A lysine on one of the target's helices sat at the centre of this site, where the heavy and light chains of the starting antibody Fv met. The target is an HTH IS408-type domain-containing protein from bacteria, possibly a single domain of it. The structures and binding outcomes here are all predictions, with no measured affinities behind them.

Target: MATKRIAMRQLREILRLRLHAKLSMRQIKDSLRLSLGAIQKAVSKAEELDLHWDTIEQLDNTQLAAKIYPQADSVKSSTKVLPDWVEVYQELQI

Starting Fv: VH: DVQLKQSGPGLVQPSQSLSITCTVSGFSLTSYSVHWVRQSPGKGLEWLGVILSEGTPSYNAAFISRLTISKDNSKSQVFFKMNSLQANDTGIYYCGRLQFGDAMDYWGQGTSVTVSS VL: DIQMTQTTSSLSASLGDRVTISCRASQDIYNFLNWYQQKPDGTVKLLIYYASRLDSGVPSRFSGSGSGTDYSLTISNLEQEDIATYFCQQSRGLPRTFGGGTKLEIK

Structure prediction before any mutation:
């Protein structure tokens, strides 16, 4: 089963907390109540690409998702229709 | 005044190593990654690898077995070393600063490398 | 790897002309597309990033356009100093990859 993605608002907040606010992975997990795996996946990809927070703020949701989640190309038409949700239900159950 | 200034030998014998130093000014290596690109007559421009601002290198898979990129933040220097050079490694080697992950906004002047047989 | 293709390897034009250089990606790159100018002496300058944004200090006669897999660099009012080779480059992911270049010459 393919790994589901987090909501784009949550993705932006993960990246803001990591890249701008400089929080640790554990602090981000505790702050957002998301799985460490989802946080790690997003943060690791952003660091691999050397993305800075200023760059991320310039991207729309479709562009950011495409940058962070390479397989978004295979589902980009559905992502374009609903850009505000990526892996939402998997990460939002509290 | 962002600058990247390259040094290193221009003529290399086959099977020897290439070493290039990229000395930067006008920015901190703790804030920007530095990327390496070469241009060869047969293959054009090729991305070789990067040293990230936090110090982790990453390499193009085609070069990973013989390329090492490192840096000294306090000296504002990035070090490029490629082993086992052959004639098809002849070309111009550039270092460059990546602006916030998107583009190389400043390039070094290039180091012309000839691998003679 | 994302393959970048510039089908025109050289282009000859007159001063004052409008020229367009094309670049195609093997997959959608979401406007993560840069254009570089390499002068005959080997110096390289960023012209355009994010497909259409002019870098600081670049003359307004340069413009970029396109989306998806198809992108273009347009030079209006061609000047002598525009003699150079122009490369597109994708920054969607790693490895970063370049087009083969388009050499621009003045007739």
């Amino acid at each position: 089963m393919a790994t589901k993605r987090i909501a784009m608002r949550q993705l932006r907040e993960i990246l803001r907390l990591r890249l701008h606010a400089k929080l640790s992975m554990r602090q981000i997990k505790d702050s957002l109540r998301l799985s460490l795996g989802a946080i790690q996946k997003a943060v690791s990809k952003a660091e691999e690409l050397d993305l800075h927070w200023d760059t991320i703020e310039q991207l729309d949701n479709t562009q950011l998702a495409a940058k962070i989640y390479p397989q978004a190309d295979s589902v980009k038409s559905s992502t374009k229709v609903l850009p505000d949700w990526v892996e939402v239900y998997q990460e939002l159950q509290i | 005044d962002v600058q990247l200034k390259q040094s290193g030998p221009g003529l290399v014998q086959p099977s020897q190593s290439l070493s290039i130093t990229c000395t930067v000014s006008g920015f901190s290596l703790t804030s920007y990654s530095v990327h390496w690109v070469r241009q060869s007559p047969g293959k054009g421009l090729e991305w070789l690898g990067v040293i990230l601002s936090e110090g982790t290198p990453s390499y193009n898979a085609a070069f990973i077995s013989r390329l090492t990129i490192s840096k000294d933040n306090s000296k504002s220097q990035v070090f490029f070393k490629m082993n086992s050079l052959q004639a098809n490694d002849t070309g111009i080697y550039y270092c460059g600063r990546l602006q916030f992950g998107d583009a190389m906004d400043y390039w070094g002047q290039g180091t012309s490398v000839t691998v003679s047989s | 790897d994302i393959q970048m293709t510039q089908t025109t390897s050289s282009l000859s034009a007159s001063l004052g002309d409008r020229v367009t250089i094309s670049c195609r990606a093997s997959q959608d790159i979401y406007n993560f597309l840069n254009w570089y100018q390499q002068k005959p002496d080997g110096t390289v300058k960023l012209l355009i990033y994010y497909a259409s944004r002019l870098d600081s200090g670049v003359p307004s006669r340069f413009s970029g356009s396109g989306s998806g897999t198809d992108y273009s660099l347009t030079i209006s009012n061609l000047e002598q100093e525009d003699i150079a080779t122009y490369f597109c480059q994708q920054s969607r992911g790693l490895p970063r990859t370049f087009g083969g270049g388009t050499k621009l010459e003045i007739k």

Numbering runs sequentially along each chain. That lysine, target K67, formed a salt bridge with heavy D102 and a hydrogen bond with the backbone of light S91, while light R96 put a like charge nearby. The light chain also covered target L59, Q63 and A66, and the heavy chain met target D50 in a loop. The starting Fv served as the initial lead, and each step edited the current lead.

Step 1 combined heavy Y32R, at a CDR-H1 tyrosine with no steady contact, and heavy D102N, at the CDR-H3 partner of target K67. Computed binding went down, and no reliable pose emerged. Removing the charge that paired with the lysine is a plausible cause, though the arginine may have contributed.

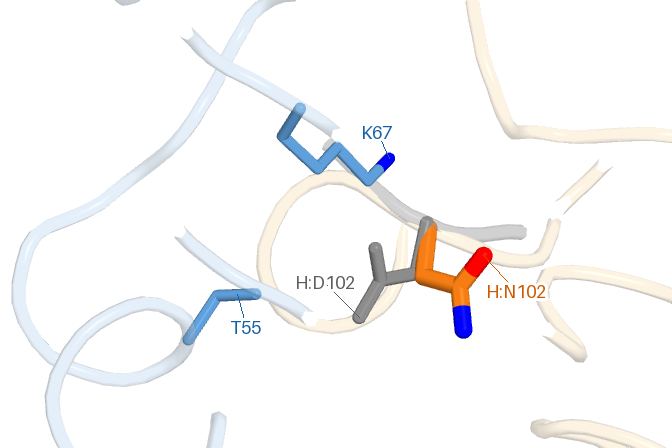
Heavy D102N beside target T55 and K67, with the old side chain gray, the new one orange and target residues blue. The close-ups each come from a single predicted structure, whose polar contacts are dashed; the discussion ignores those that don't recur across predictions.

Step 2 was heavy F100I, in CDR-H3, where the phenylalanine only grazed target D54 and T55. The predicted effect was neutral. Isoleucine brushed target T55 and Q58, and light Y30 and R92 lost some packing, so the ring seemed dispensable.

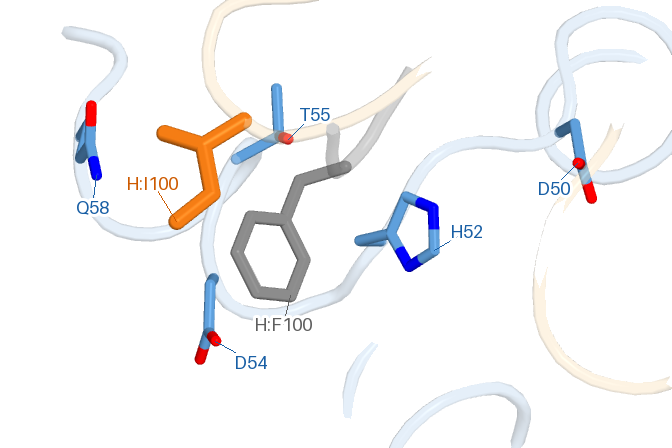
Heavy F100I near target D54, T55 and Q58.

In step 3, light Y30F removed a CDR-L1 hydroxyl. The tyrosine had rested against target T62, A66 and D73, hydrogen bonding to D73 and, through its backbone, to Q63. Computed binding held level. The pose shifted and the D73 contacts went, as did heavy S33's packing on target D50. The other Y30 contacts survived, suggesting that the hydroxyl mattered little.

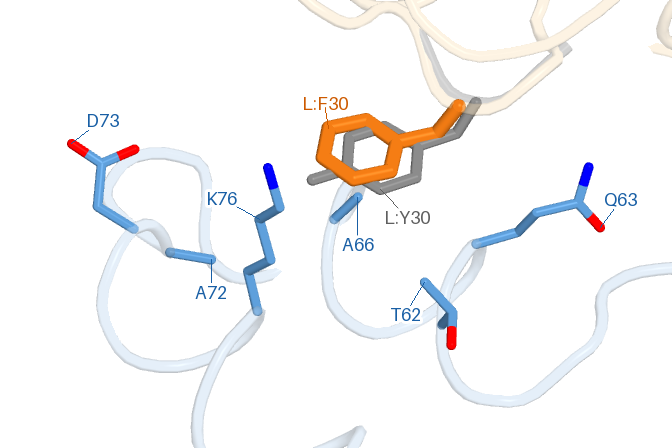
Light Y30F with target T62, Q63, A66 and D73.

Step 4 placed light S91D and R92D in CDR-L3. The serine's backbone had bonded to target K67, while the arginine lay against target A66, bonded to its backbone and formed a salt bridge with D73. The pair was predicted to impair binding, and the pose became uncertain. Added negative charge near target D73 may have been repulsive.

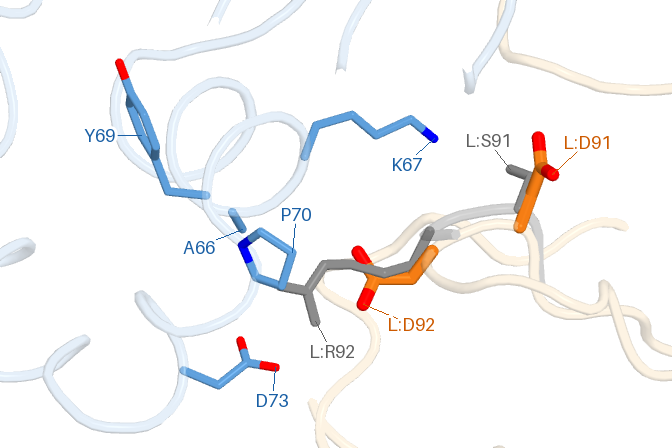
Light S91D and R92D, overlaid on the lead's pose, near target A66, K67 and D73.

Step 5 paired heavy F100Y, at the ring skimming target D54 and T55, with light R96K, at the CDR-L3 arginine near target K67. The modelled interface was about as good as before. The tyrosine packed against target T55 and made a backbone hydrogen bond to it, the lysine had no steady partner, and light Y30 lost its packing on target D73.

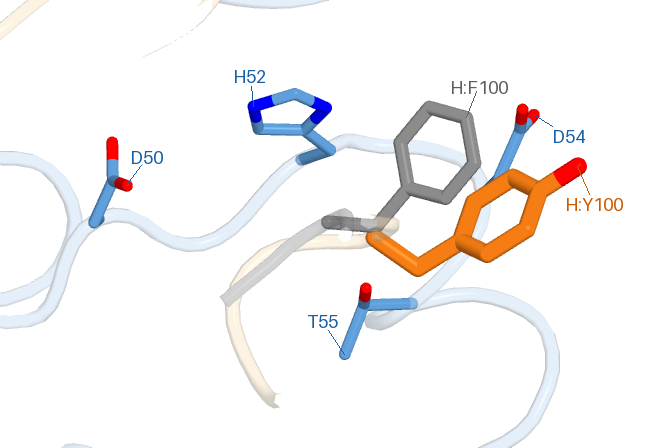
Heavy F100Y near target H52, D54 and T55.

Heavy L52T, step 6, shortened a CDR-H2 leucine that leaned on target D50. Computed binding hardly moved. Threonine only skimmed target E47 and D50, and some packing was lost elsewhere, perhaps offset by a new hydrogen bond from heavy H35 to target D50.

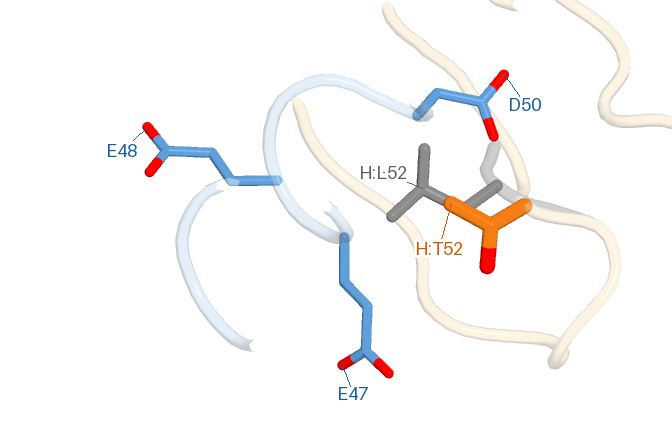
Heavy L52T with target E47, E48 and D50.

Step 7 brought together heavy D102P and light R96L, both at charges near target K67, and light D28N, in marginal contact with target D73. The predicted effect was strongly negative, with no dependable pose. Proline both removes the salt bridge and restricts the backbone, but its share of the damage could not be separated out.

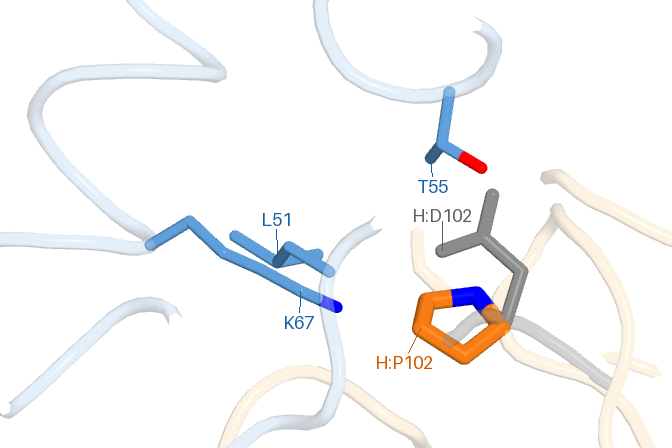
Heavy D102P, overlaid on the lead's pose, near target L51, T55 and K67.

Step 8 tested light R92N alone, at the arginine spanning target A66 and D73. The modelled interface deteriorated and the Fv had no clear placement. A short, polar amide probably replaced neither the arginine's charge nor the packing of its long aliphatic stem.

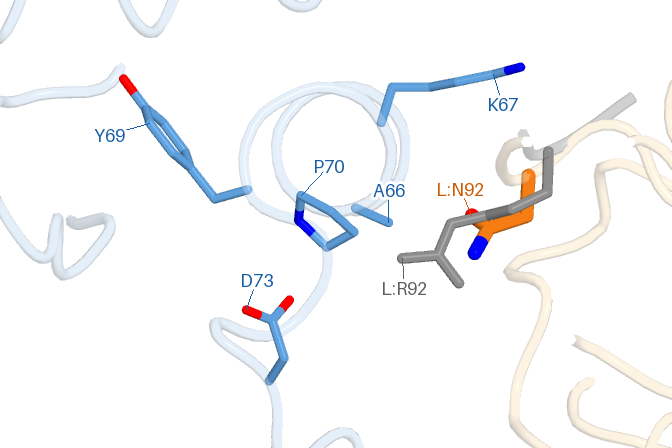
Light R92N near target A66, K67 and D73.

Step 9 comprised heavy D102W and light S91T, at residues holding target K67, plus light Y50E. That CDR-L2 tyrosine had covered target L59 and Q63 and hydrogen bonded to Q63. Computed binding fell, leaving the pose unresolved. The lost salt bridge and a carboxylate facing a leucine are both plausible causes.

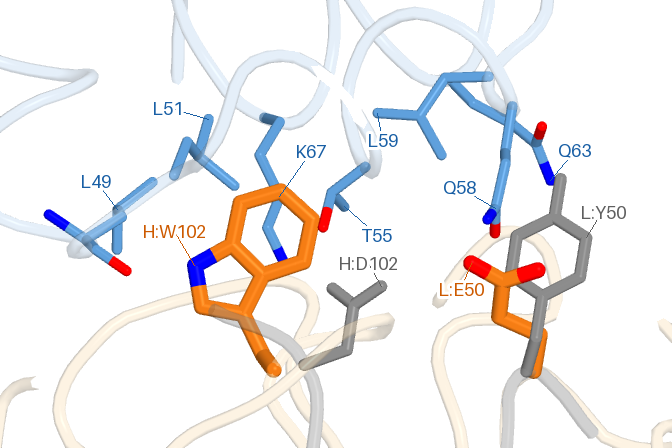
Heavy D102W and light Y50E, overlaid on the lead's pose, with target L59, Q63 and K67.

Step 10 joined heavy S33N to light G93Y. The CDR-H1 serine had packed against target D50 and bonded to it through side chain and backbone, whereas the glycine had no stable contact. These edits were predicted to impair binding severely, and no trustworthy pose remained. Crowding at target D50 or strain in CDR-L3 could explain it.

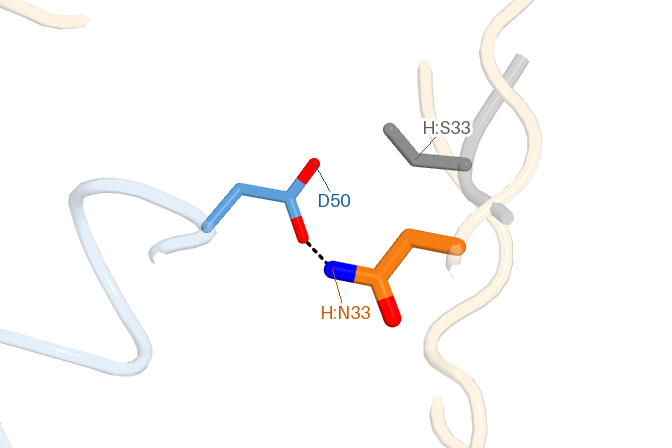
Heavy S33N beside target D50.

Step 11, light Y30W, enlarged the ring lying on target T62, A66 and D73. The predicted effect was negative, without a settled pose. Since phenylalanine had been tolerated, the indole was probably too bulky or the wrong shape.

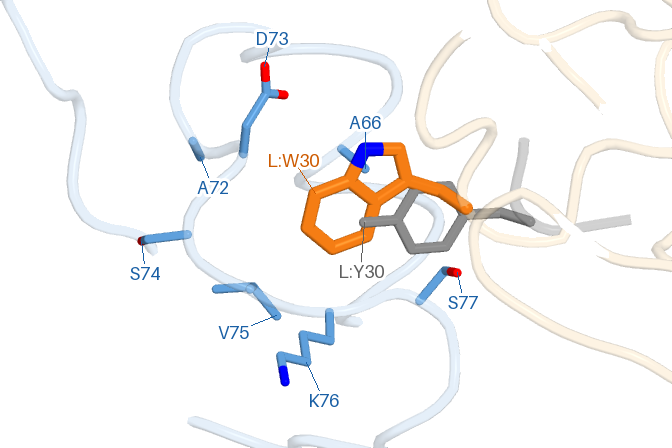
Light Y30W near target A66, D73 and K76.

Step 12 made heavy F100S, heavy G101N and light Y50F. The heavy residues had only brushed the target, F100 at D54 and T55 and G101 at L49 and K67, while the tyrosine had engaged target L59 and Q63. Computed binding went up sharply, and this became the current lead. Heavy S100 made a backbone hydrogen bond to target T55, which N101 grazed. Light F50 packed against target Q58 and L59, and light R92 lost its packing on target A66. Heavy Y100 had made a backbone bond to T55 with no overall gain, so that bond alone seems an insufficient explanation, and no edit can be singled out.

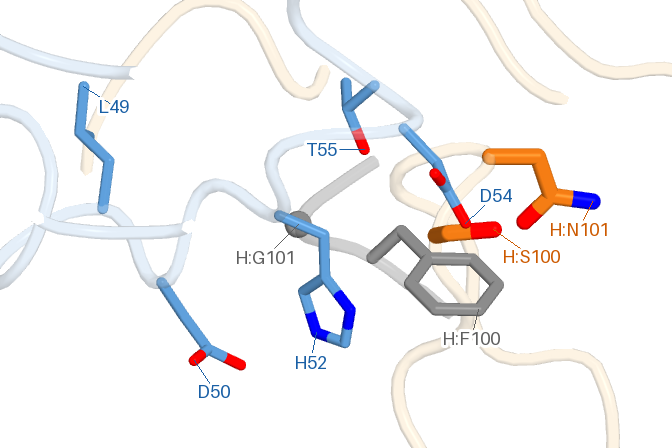
Heavy F100S and G101N with target L49, D54 and T55.

Step 13 combined light L94K, at a CDR-L3 leucine resting on target E48 and L49, with light R96L, near target K67. The modelled interface deteriorated, despite some new contacts elsewhere. The lysine just reached target E48, and the new leucine found no steady partner. Lost hydrophobic cover on target L49 may have outweighed any relief of charge repulsion.

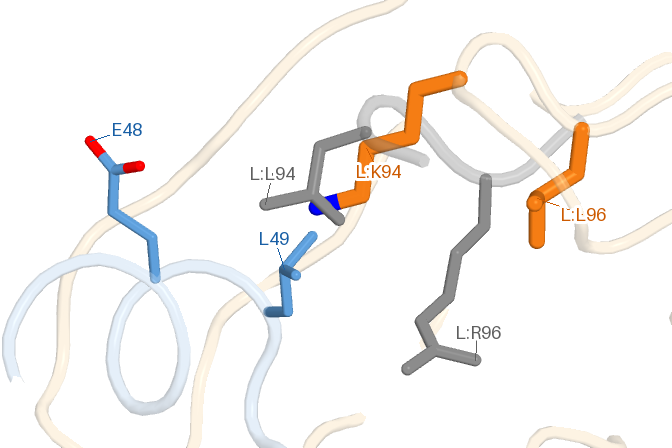
Light L94K and R96L near target E48 and L49.

Step 14 was heavy Q99G, at a CDR-H3 position without a lasting target contact. It was predicted to improve binding and was carried forward. Glycine made no steady contact either, so contacts do not explain the gain, though the loop may have settled more easily.

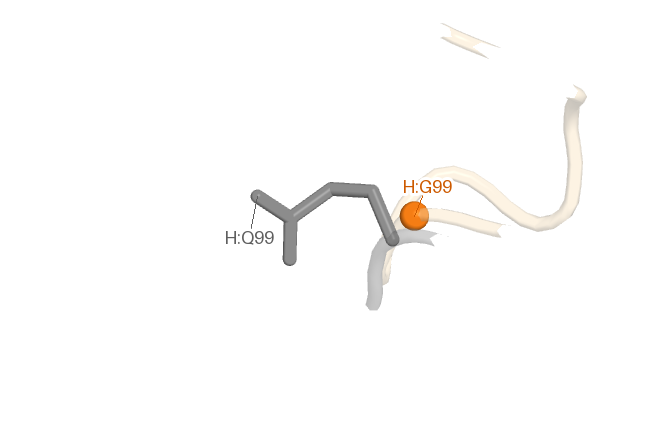
Heavy Q99G, with no target residue close enough to draw.

Step 15 paired heavy S33G, at the serine bonded to target D50, with light R92L, at the arginine bonded to target D73 and the A66 backbone. The predicted effect was positive, and both edits entered the current lead. Leucine packed against target A66 and K67, offering a nonpolar surface that aspartate and asparagine lacked. Glycine hardly met target D50, but heavy H35 now hydrogen bonded to it, and heavy L98 packed against it and made a backbone bond to target H52. Removing the serine may have let that target loop sit closer, although neither edit was tested alone.

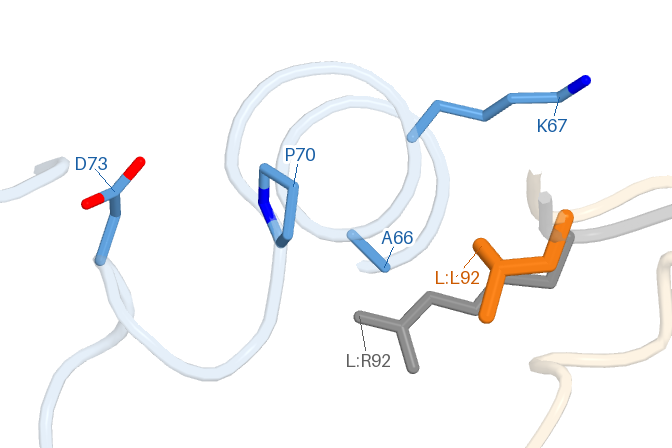
Light R92L with target A66, K67 and D73.

Step 16 introduced heavy G33Y beside target D50, light F32D at the CDR-L1 ring covering target L59, Q63 and K67, and light F50L at the ring on target Q58 and L59. Computed binding dropped steeply, and no convincing pose was found. Likely causes were crowding of target D50 and the loss of aromatic cover around L59.

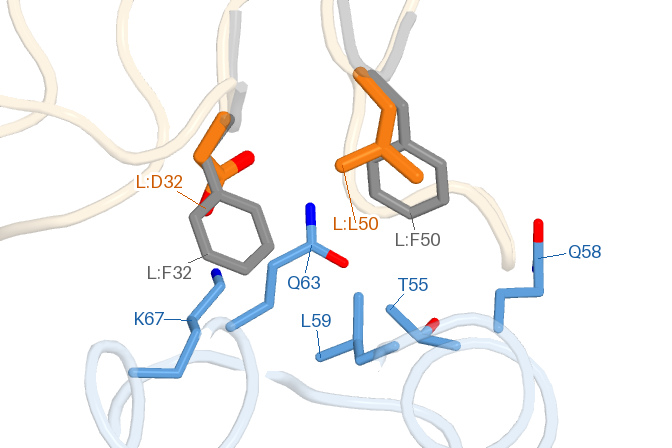
Light F32D and F50L, overlaid on the lead's pose, with target Q58, L59, Q63 and K67.

Step 17 made heavy Y32R, heavy D102E and light S91N. By then the tyrosine rested on target H52, the aspartate touched T55 and paired with K67, and the serine's backbone bonded to K67. The modelled interface deteriorated. Heavy E102 and light N91 kept those contacts, and heavy R32 formed a salt bridge with target D54. However, heavy L98 and S100 lost backbone bonds to target H52 and Q58, respectively, hinting that the larger side chains disturbed CDR-H3.

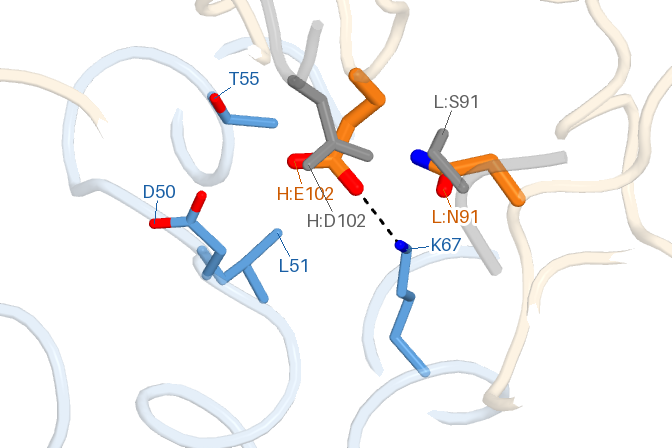
Heavy D102E and light S91N near target D50, T55 and K67.

Step 18 combined heavy Y32Q, at the ring on target H52, with heavy L98W, at the CDR-H3 leucine meeting target D50 and H52. Computed binding was essentially unchanged, so the current lead stayed. Both replacements kept the same contacts, suggesting some latitude in side chain here.

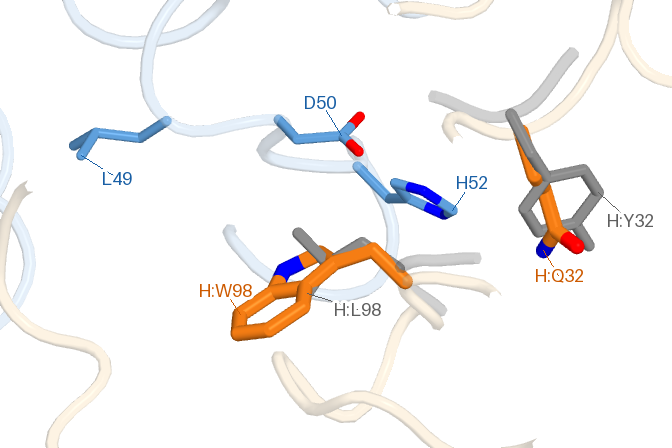
Heavy L98W and Y32Q with target L49, D50 and H52.

The best design overall came from step 15 and carried heavy S33G, Q99G, F100S and G101N with light Y50F and R92L. It had a confidently modelled interface and was predicted to bind far better than the start.

Final Fv: VH: DVQLKQSGPGLVQPSQSLSITCTVSGFSLTSYGVHWVRQSPGKGLEWLGVILSEGTPSYNAAFISRLTISKDNSKSQVFFKMNSLQANDTGIYYCGRLGSNDAMDYWGQGTSVTVSS VL: DIQMTQTTSSLSASLGDRVTISCRASQDIYNFLNWYQQKPDGTVKLLIYFASRLDSGVPSRFSGSGSGTDYSLTISNLEQEDIATYFCQQSLGLPRTFGGGTKLEIK

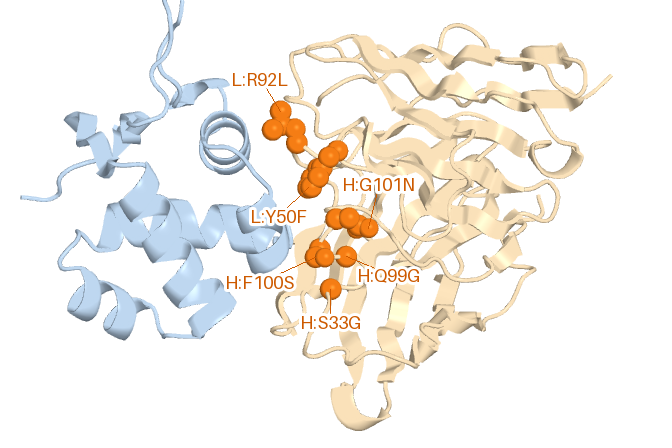
The whole final complex, with the target pale blue, the binder pale orange and side chains that differ from the start as orange spheres.

For this target, the predictions favored surrounding target K67 with an aspartate at heavy 102, the backbone of a serine at light 91, and nonpolar packing from light F32 and L92. They favored phenylalanines at light 32 and 50 over target L59, tyrosine or phenylalanine at light 30 against target T62 and A66, and leucine at light 94 on target L49. Around target D50, H52 and T55, they favored small residues at heavy 33, 99 and 100, with heavy H35 and the CDR-H3 backbone supplying hydrogen bonds. The bonds to target D73 appeared expendable.

The clearest things to avoid were tryptophan at light 30 and a short polar residue at light 92. Enlarging heavy 33, replacing heavy D102, putting leucine at light 96 and putting acids in place of the light chain's rings also went with poorer predicted binding, though only in combination with other edits.